# An antibody Fv against phosphoribosylglycinamide formyltransferase, swap by swap

Our starting design was an antibody Fv that sat across a largely acidic patch of helices and loops on phosphoribosylglycinamide formyltransferase from Actinomycetes. Every structure and binding effect here came from computation, not experiment.

The target: MYDDADPLLKHLRALCLAFPEALEKETFGRPTFRCGKIFAYFGQGQKDHPREASIQVLPEADEREALLADARFYVPSYIGPYGWVGLDLSVGRPDWQEIAELLDSSYRHIAPARCLALLDRDGSPADRNP

The starting design, numbered sequentially along each chain: VH: QVQLVQSGAEVKKPGSSVKVSCKASGYNFDRYYLSWVRQAPGQGLEWMGRIYALVDTINYAQKFQGRVTITADKSTSTAYMELSSLRSEDTAVYYCARPVRRSAPRGGLEYWGQGTTVTVSS VL: QSVLTQPPSASGTPGQRVTISCSGSSSNIGSYKVNWYQQLPGTAPKLLIYDNSRRPRGVPDRFSGSKSGTSASLAISGLQSEDEADYYCAAWDNSLKAGVFGGGIKLTVL

Heavy-chain CDR-H3 supplied much of the positive charge: Arg101 paired with target Glu63, Arg102 with target Asp70 and Glu98, and Arg106 with target Asp62. Heavy-chain Tyr52, Leu54 and Val55 covered target Ala66 and Ala69 between them. Light-chain Lys33 and Arg54 added further salt bridges.

## Step 1: Heavy-chain V55M and R101H

Computationally, the binder carrying V55M and R101H bound far less favorably than the start, our template. Heavy-chain Val55 had rested on target Ala69, and Arg101 had paired with target Glu63; now no reliable pose emerged. Mostly neutral histidine would probably forfeit that salt bridge, though either swap could have been responsible.

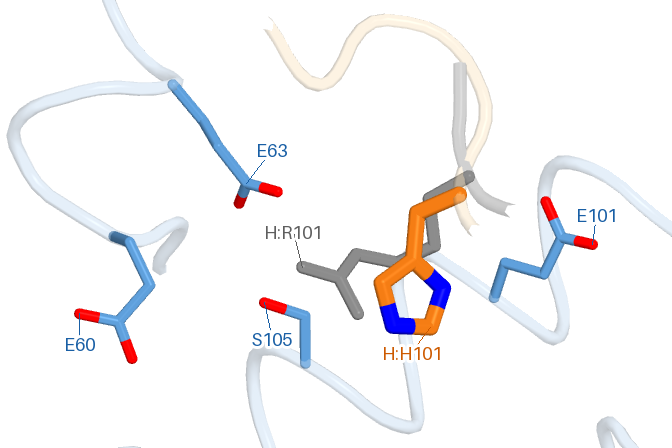
Heavy-chain R101H, old side chain gray and new orange, with target Glu60, Glu63, Glu101 and Ser105 in blue. Here and below, any dashes link polar atoms that lie close in one sampled model; a bond that most other predictions lack is treated as absent in the text.

## Step 2: Heavy-chain L54N and V100I

For L54N with V100I, the predicted verdict was a loss. Heavy-chain Leu54 had packed against target Ala69 and Asp70, which asparagine only grazed. Heavy-chain position 100 hardly reached target Glu101 either way, so lost nonpolar packing seemed the likelier cause.

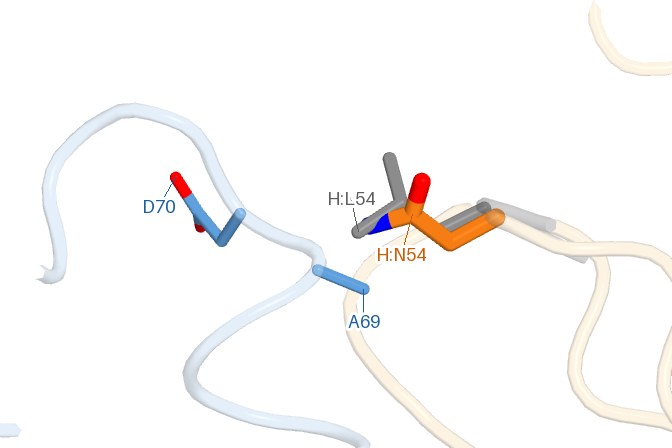
Heavy-chain L54N beside target Ala69 and Asp70.

## Step 3: Heavy-chain R31Y and R102H

Modeling suggested that, upon R31Y and R102H, the binder lost much of its affinity. Both arginines had formed salt bridges to target Asp70, and the variant could not be placed with confidence. Removing both charges from an acidic patch may have been too much.

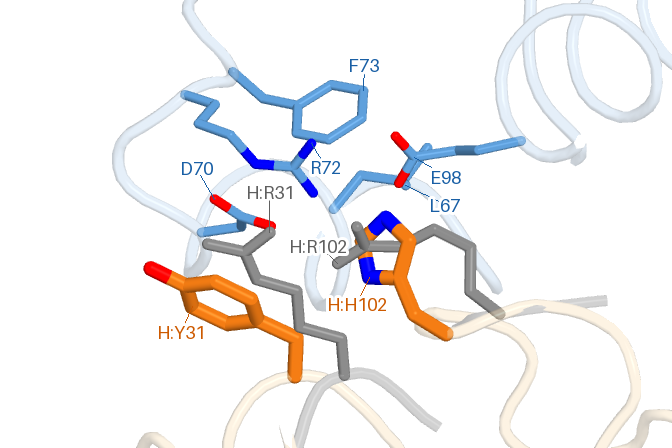
Heavy-chain R31Y and R102H near target Asp70, Arg72 and Glu98.

## Step 4: Heavy-chain Y52F

In silico, Y52F left affinity about unchanged. This CDR-H2 ring still lay on target Ala66 but lost its hydrogen bond to that residue's backbone, suggesting the hydroxyl was dispensable. The template kept tyrosine.

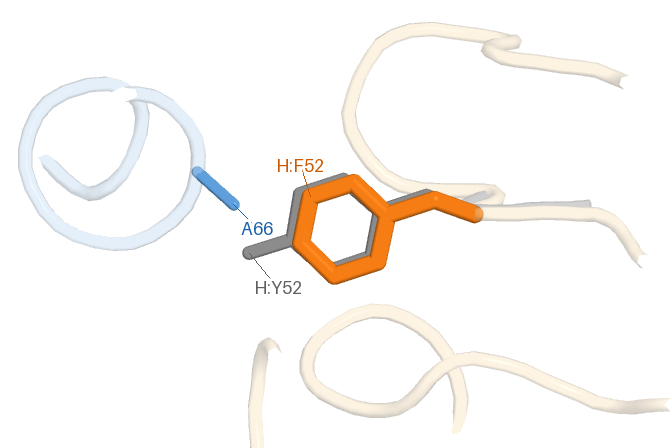
Heavy-chain Y52F beside target Ala66.

## Step 5: Heavy-chain R106Y

The consequence of R106Y was far worse predicted binding. The arginine had lain against target Asp62 and formed a salt bridge with it; with tyrosine, the pose became uncertain. A neutral ring was presumably a poor partner for that carboxylate.

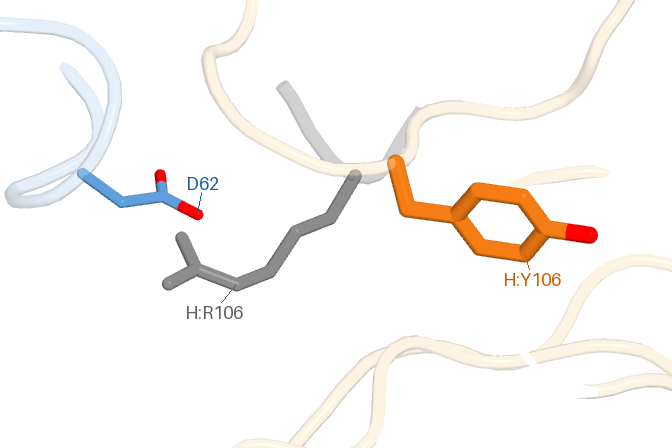
Heavy-chain R106Y laid onto the template's pose, beside target Asp62.

## Step 6: Heavy-chain Y33F and I58T

Computationally, the binder carrying Y33F and I58T bound more favorably than the template, and replaced it. In CDR-H1, Tyr33 had only brushed target Ala66, whereas phenylalanine packed against it. Heavy-chain position 58 made no lasting contact before or after.

Elsewhere, heavy-chain Arg102 gained a salt bridge to target Glu101 and escaped the like charge of target Arg72, while light-chain Arg54 lost its bridge to target Asp127. A nonpolar ring plausibly suited alanine's methyl group, but neither swap was tested alone.

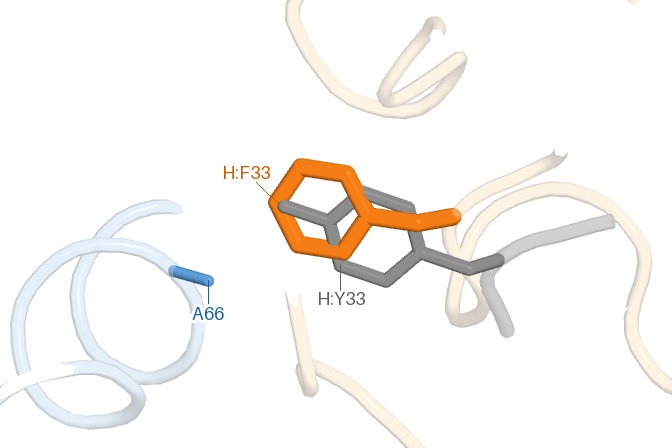
Heavy-chain Y33F beside target Ala66.

## Step 7: Heavy-chain Y52M

Modeling suggested that Y52M cost a great deal of affinity. Methionine still touched target Ala66, without the hydrogen bond, but the binder shifted. Heavy-chain Phe33 left that alanine, and heavy-chain Arg102 lost target Glu101. Since phenylalanine had been tolerated here, the rigid ring probably helped hold the pose.

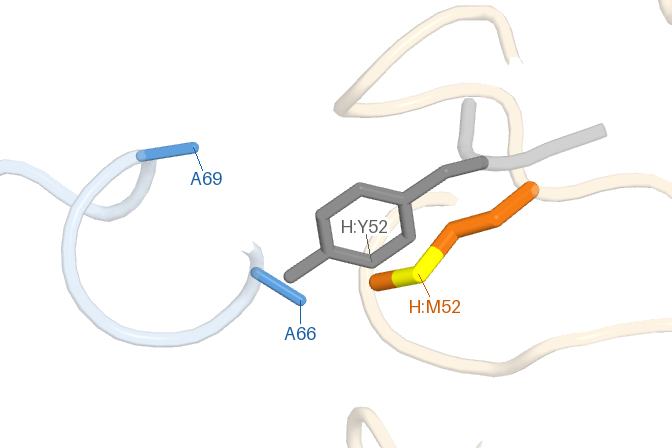
Heavy-chain Y52M with target Ala66 and Ala69.

## Step 8: Heavy-chain R102Y and P105R

In silico, R102Y with P105R lowered affinity sharply. Heavy-chain Arg102 had bridged target Asp95 and Glu101, and Pro105 had nestled against target Asp62 and Glu63. No dependable pose remained to show which change mattered.

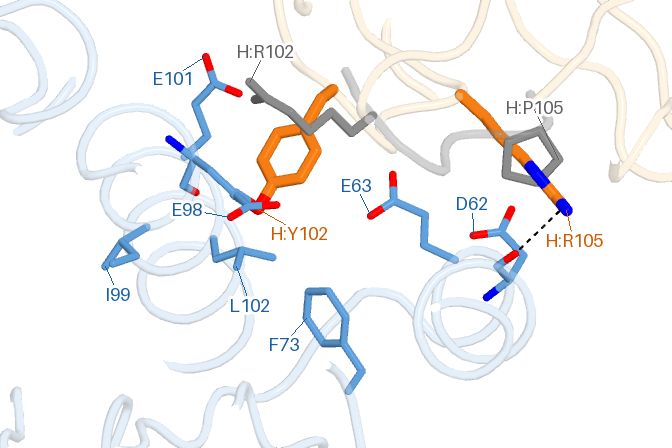
Heavy-chain R102Y and P105R with target Asp62, Glu63, Glu98 and Glu101.

## Step 9: Heavy-chain A104G and P105R

With A104G and P105R, predicted binding worsened greatly. Both original residues had packed on target Glu63, and the variant found no convincing placement. Arginine might look attractive beside acids, but dropping proline and adding glycine could have loosened CDR-H3.

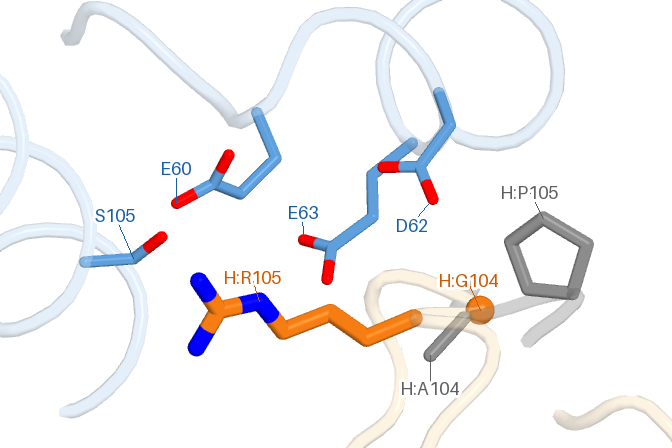
Heavy-chain A104G and P105R laid onto the template's pose, near target Glu60, Asp62 and Glu63.

## Step 10: Heavy-chain R106Y

Computationally, R106Y bound far less favorably on the updated template too. Arginine had still been paired with target Asp62, and tyrosine again left the pose unresolved, reinforcing the case for a positive charge here.

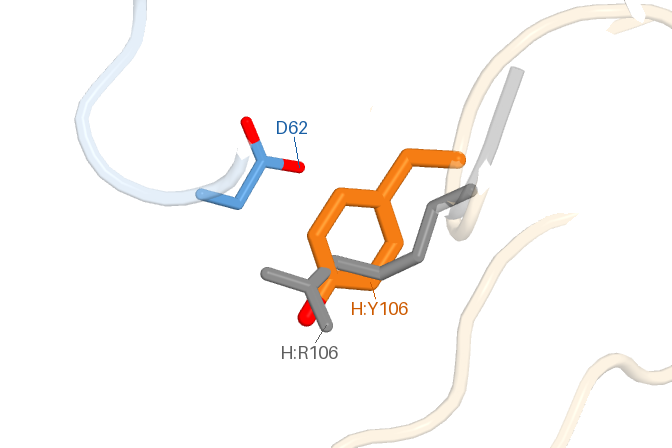
Heavy-chain R106Y overlaid on the template's pose, with target Asp62.

## Step 11: Heavy-chain L54M and R102Y

For L54M with R102Y, the computed verdict was a loss. Methionine preserved leucine's contacts with target Ala69 and Asp70. Tyrosine traded salt bridges to target Asp95 and Glu101 for packing on target Leu67 and Phe73 and hydrogen bonds to target Asp70 and Arg72. Meanwhile, heavy-chain Ala104 came away from target Glu63, and Pro105 from target Asp62. The new contacts apparently did not repay those given up.

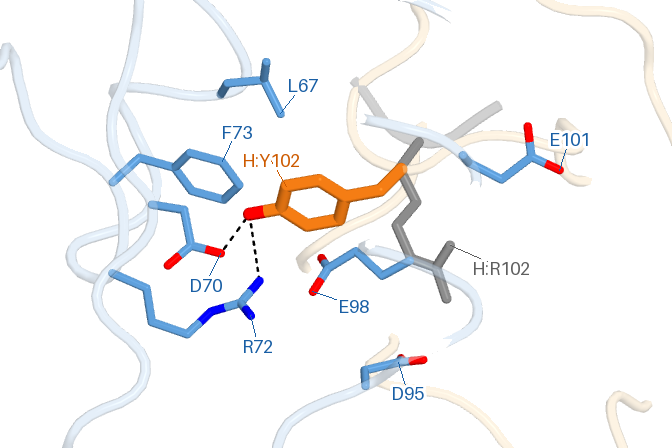
Heavy-chain R102Y among target Leu67, Asp70, Arg72, Phe73, Asp95 and Glu101.

## Step 12: Heavy-chain P105H

Modeling suggested that, upon P105H, the binder lost substantial affinity. Proline's fit against target Asp62 and Glu63 gave way to an uncertain pose. This swap isolated the proline, whose compact ring probably shaped the loop, and its removal might also explain steps 8 and 9.

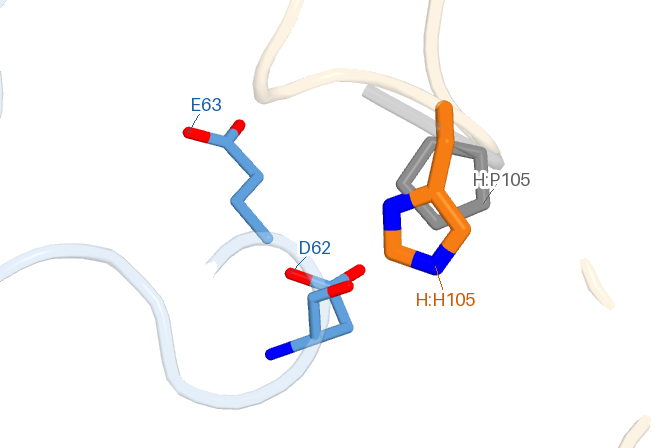
Heavy-chain P105H laid onto the template's pose, beside target Asp62 and Glu63.

## Step 13: Heavy-chain Y52F and R106K

In silico, Y52F with R106K raised affinity, and both entered the template. Phenylalanine stayed on target Ala66 without the hydrogen bond, while lysine kept the salt bridge to target Asp62 without arginine's packing. Heavy-chain Arg31 gained packing on target Asp70, and light-chain Arg57 a hydrogen bond to the backbone of target Asp127. The swapped residues' own contacts did not explain the gain.

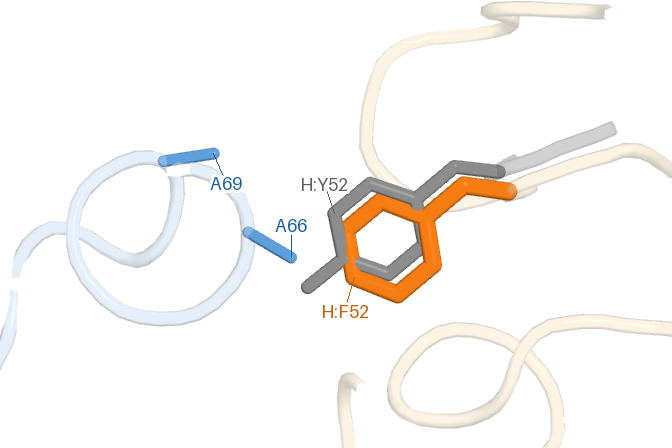
Heavy-chain Y52F with target Ala66 and Ala69.

## Step 14: Heavy-chain F33Y and R101L

The consequence of F33Y with R101L was much weaker predicted binding. Heavy-chain Phe33 had covered target Ala66, and Arg101 had paired with target Glu63; no trustworthy pose survived. As in step 1, losing that charge was a plausible cause, but a second swap clouded the reading.

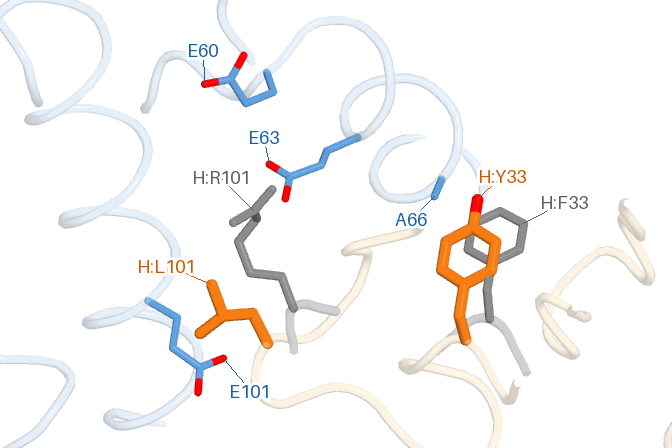
Heavy-chain F33Y and R101L near target Glu60, Glu63, Ala66 and Glu101.

## Step 15: Heavy-chain S103Y

Computationally, the binder carrying S103Y bound more favorably and became the template. In CDR-H3, serine had touched target Ala66 and Leu67. Tyrosine kept those contacts, extended onto target Asp70 and Phe73, and hydrogen-bonded to target Asp70 and Arg72. Heavy-chain Arg31 switched its salt bridge from target Asp70 to Asp95. The ring seemed to fill nonpolar space that serine could not, with a hydroxyl suited to the polar rim.

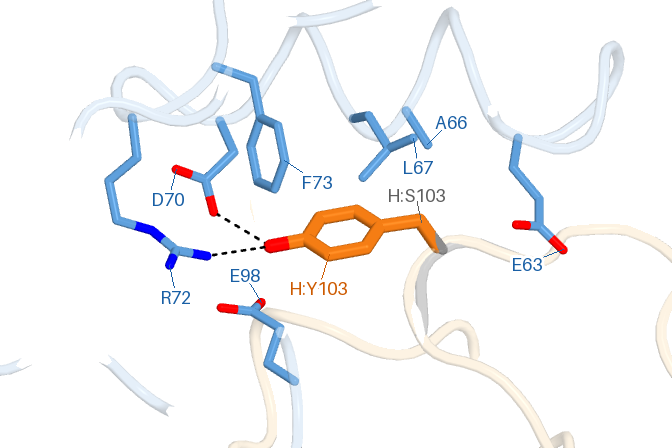
Heavy-chain S103Y among target Ala66, Leu67, Asp70, Arg72 and Phe73.

## Step 16: Heavy-chain R102H

For R102H, the predicted verdict was neutral, so the template kept arginine. Histidine replaced the salt bridges to target Asp95 and Glu101 with hydrogen bonds and packed against target Gln97, Glu98 and Glu101. Polar contacts apparently sufficed here. In step 3, the same swap had come with R31Y and on a different template, either of which might explain the contrast.

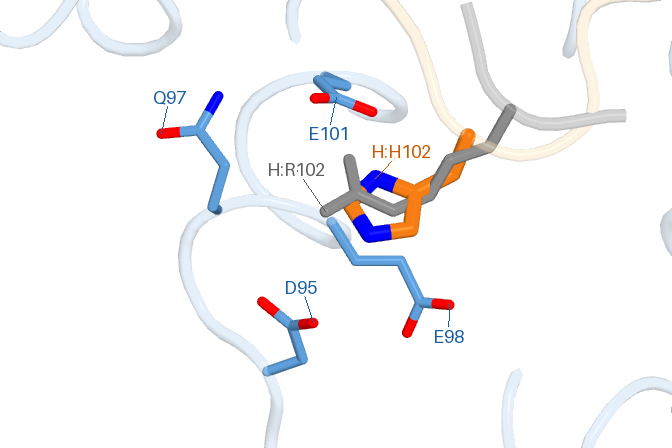
Heavy-chain R102H with target Asp95, Gln97, Glu98 and Glu101.

## The resulting design

The best design carried heavy-chain Y33F, Y52F, I58T, S103Y and R106K. It was predicted to bind far better than the start, with a confidently modeled interface.

Its sequence: VH: QVQLVQSGAEVKKPGSSVKVSCKASGYNFDRYFLSWVRQAPGQGLEWMGRIFALVDTTNYAQKFQGRVTITADKSTSTAYMELSSLRSEDTAVYYCARPVRRYAPKGGLEYWGQGTTVTVSS VL: QSVLTQPPSASGTPGQRVTISCSGSSSNIGSYKVNWYQQLPGTAPKLLIYDNSRRPRGVPDRFSGSKSGTSASLAISGLQSEDEADYYCAAWDNSLKAGVFGGGIKLTVL

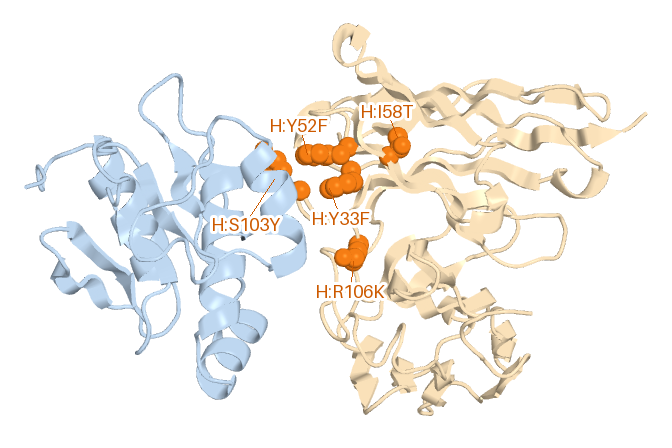
The whole final complex, target pale blue and binder pale orange, with side chains that differ from the start as orange spheres.

## What this target wanted

The predictions favored nonpolar packing along the target helix bearing Ala66 and Ala69: phenylalanines at heavy-chain 33 and 52, with Leu54 and Val55 alongside. They favored tyrosine at heavy-chain 103, reaching target Leu67 and Phe73 while hydrogen-bonding to target Asp70 and Arg72.

Around that center, they favored positive charges facing the target's acids: arginine at heavy-chain 31 and 101, though neither was tested alone, and lysine or arginine at heavy-chain 106, though the lysine's salt bridge was not evident in the final model. Heavy-chain 102 accepted arginine or, in the final setting, histidine. The light-chain residues were never varied.

What should we avoid? The predictions argued against replacing heavy-chain Pro105, trading the ring at heavy-chain 52 for a flexible chain, putting tyrosine at heavy-chain 106, and removing positive charges without supplying other partners for the target's acids.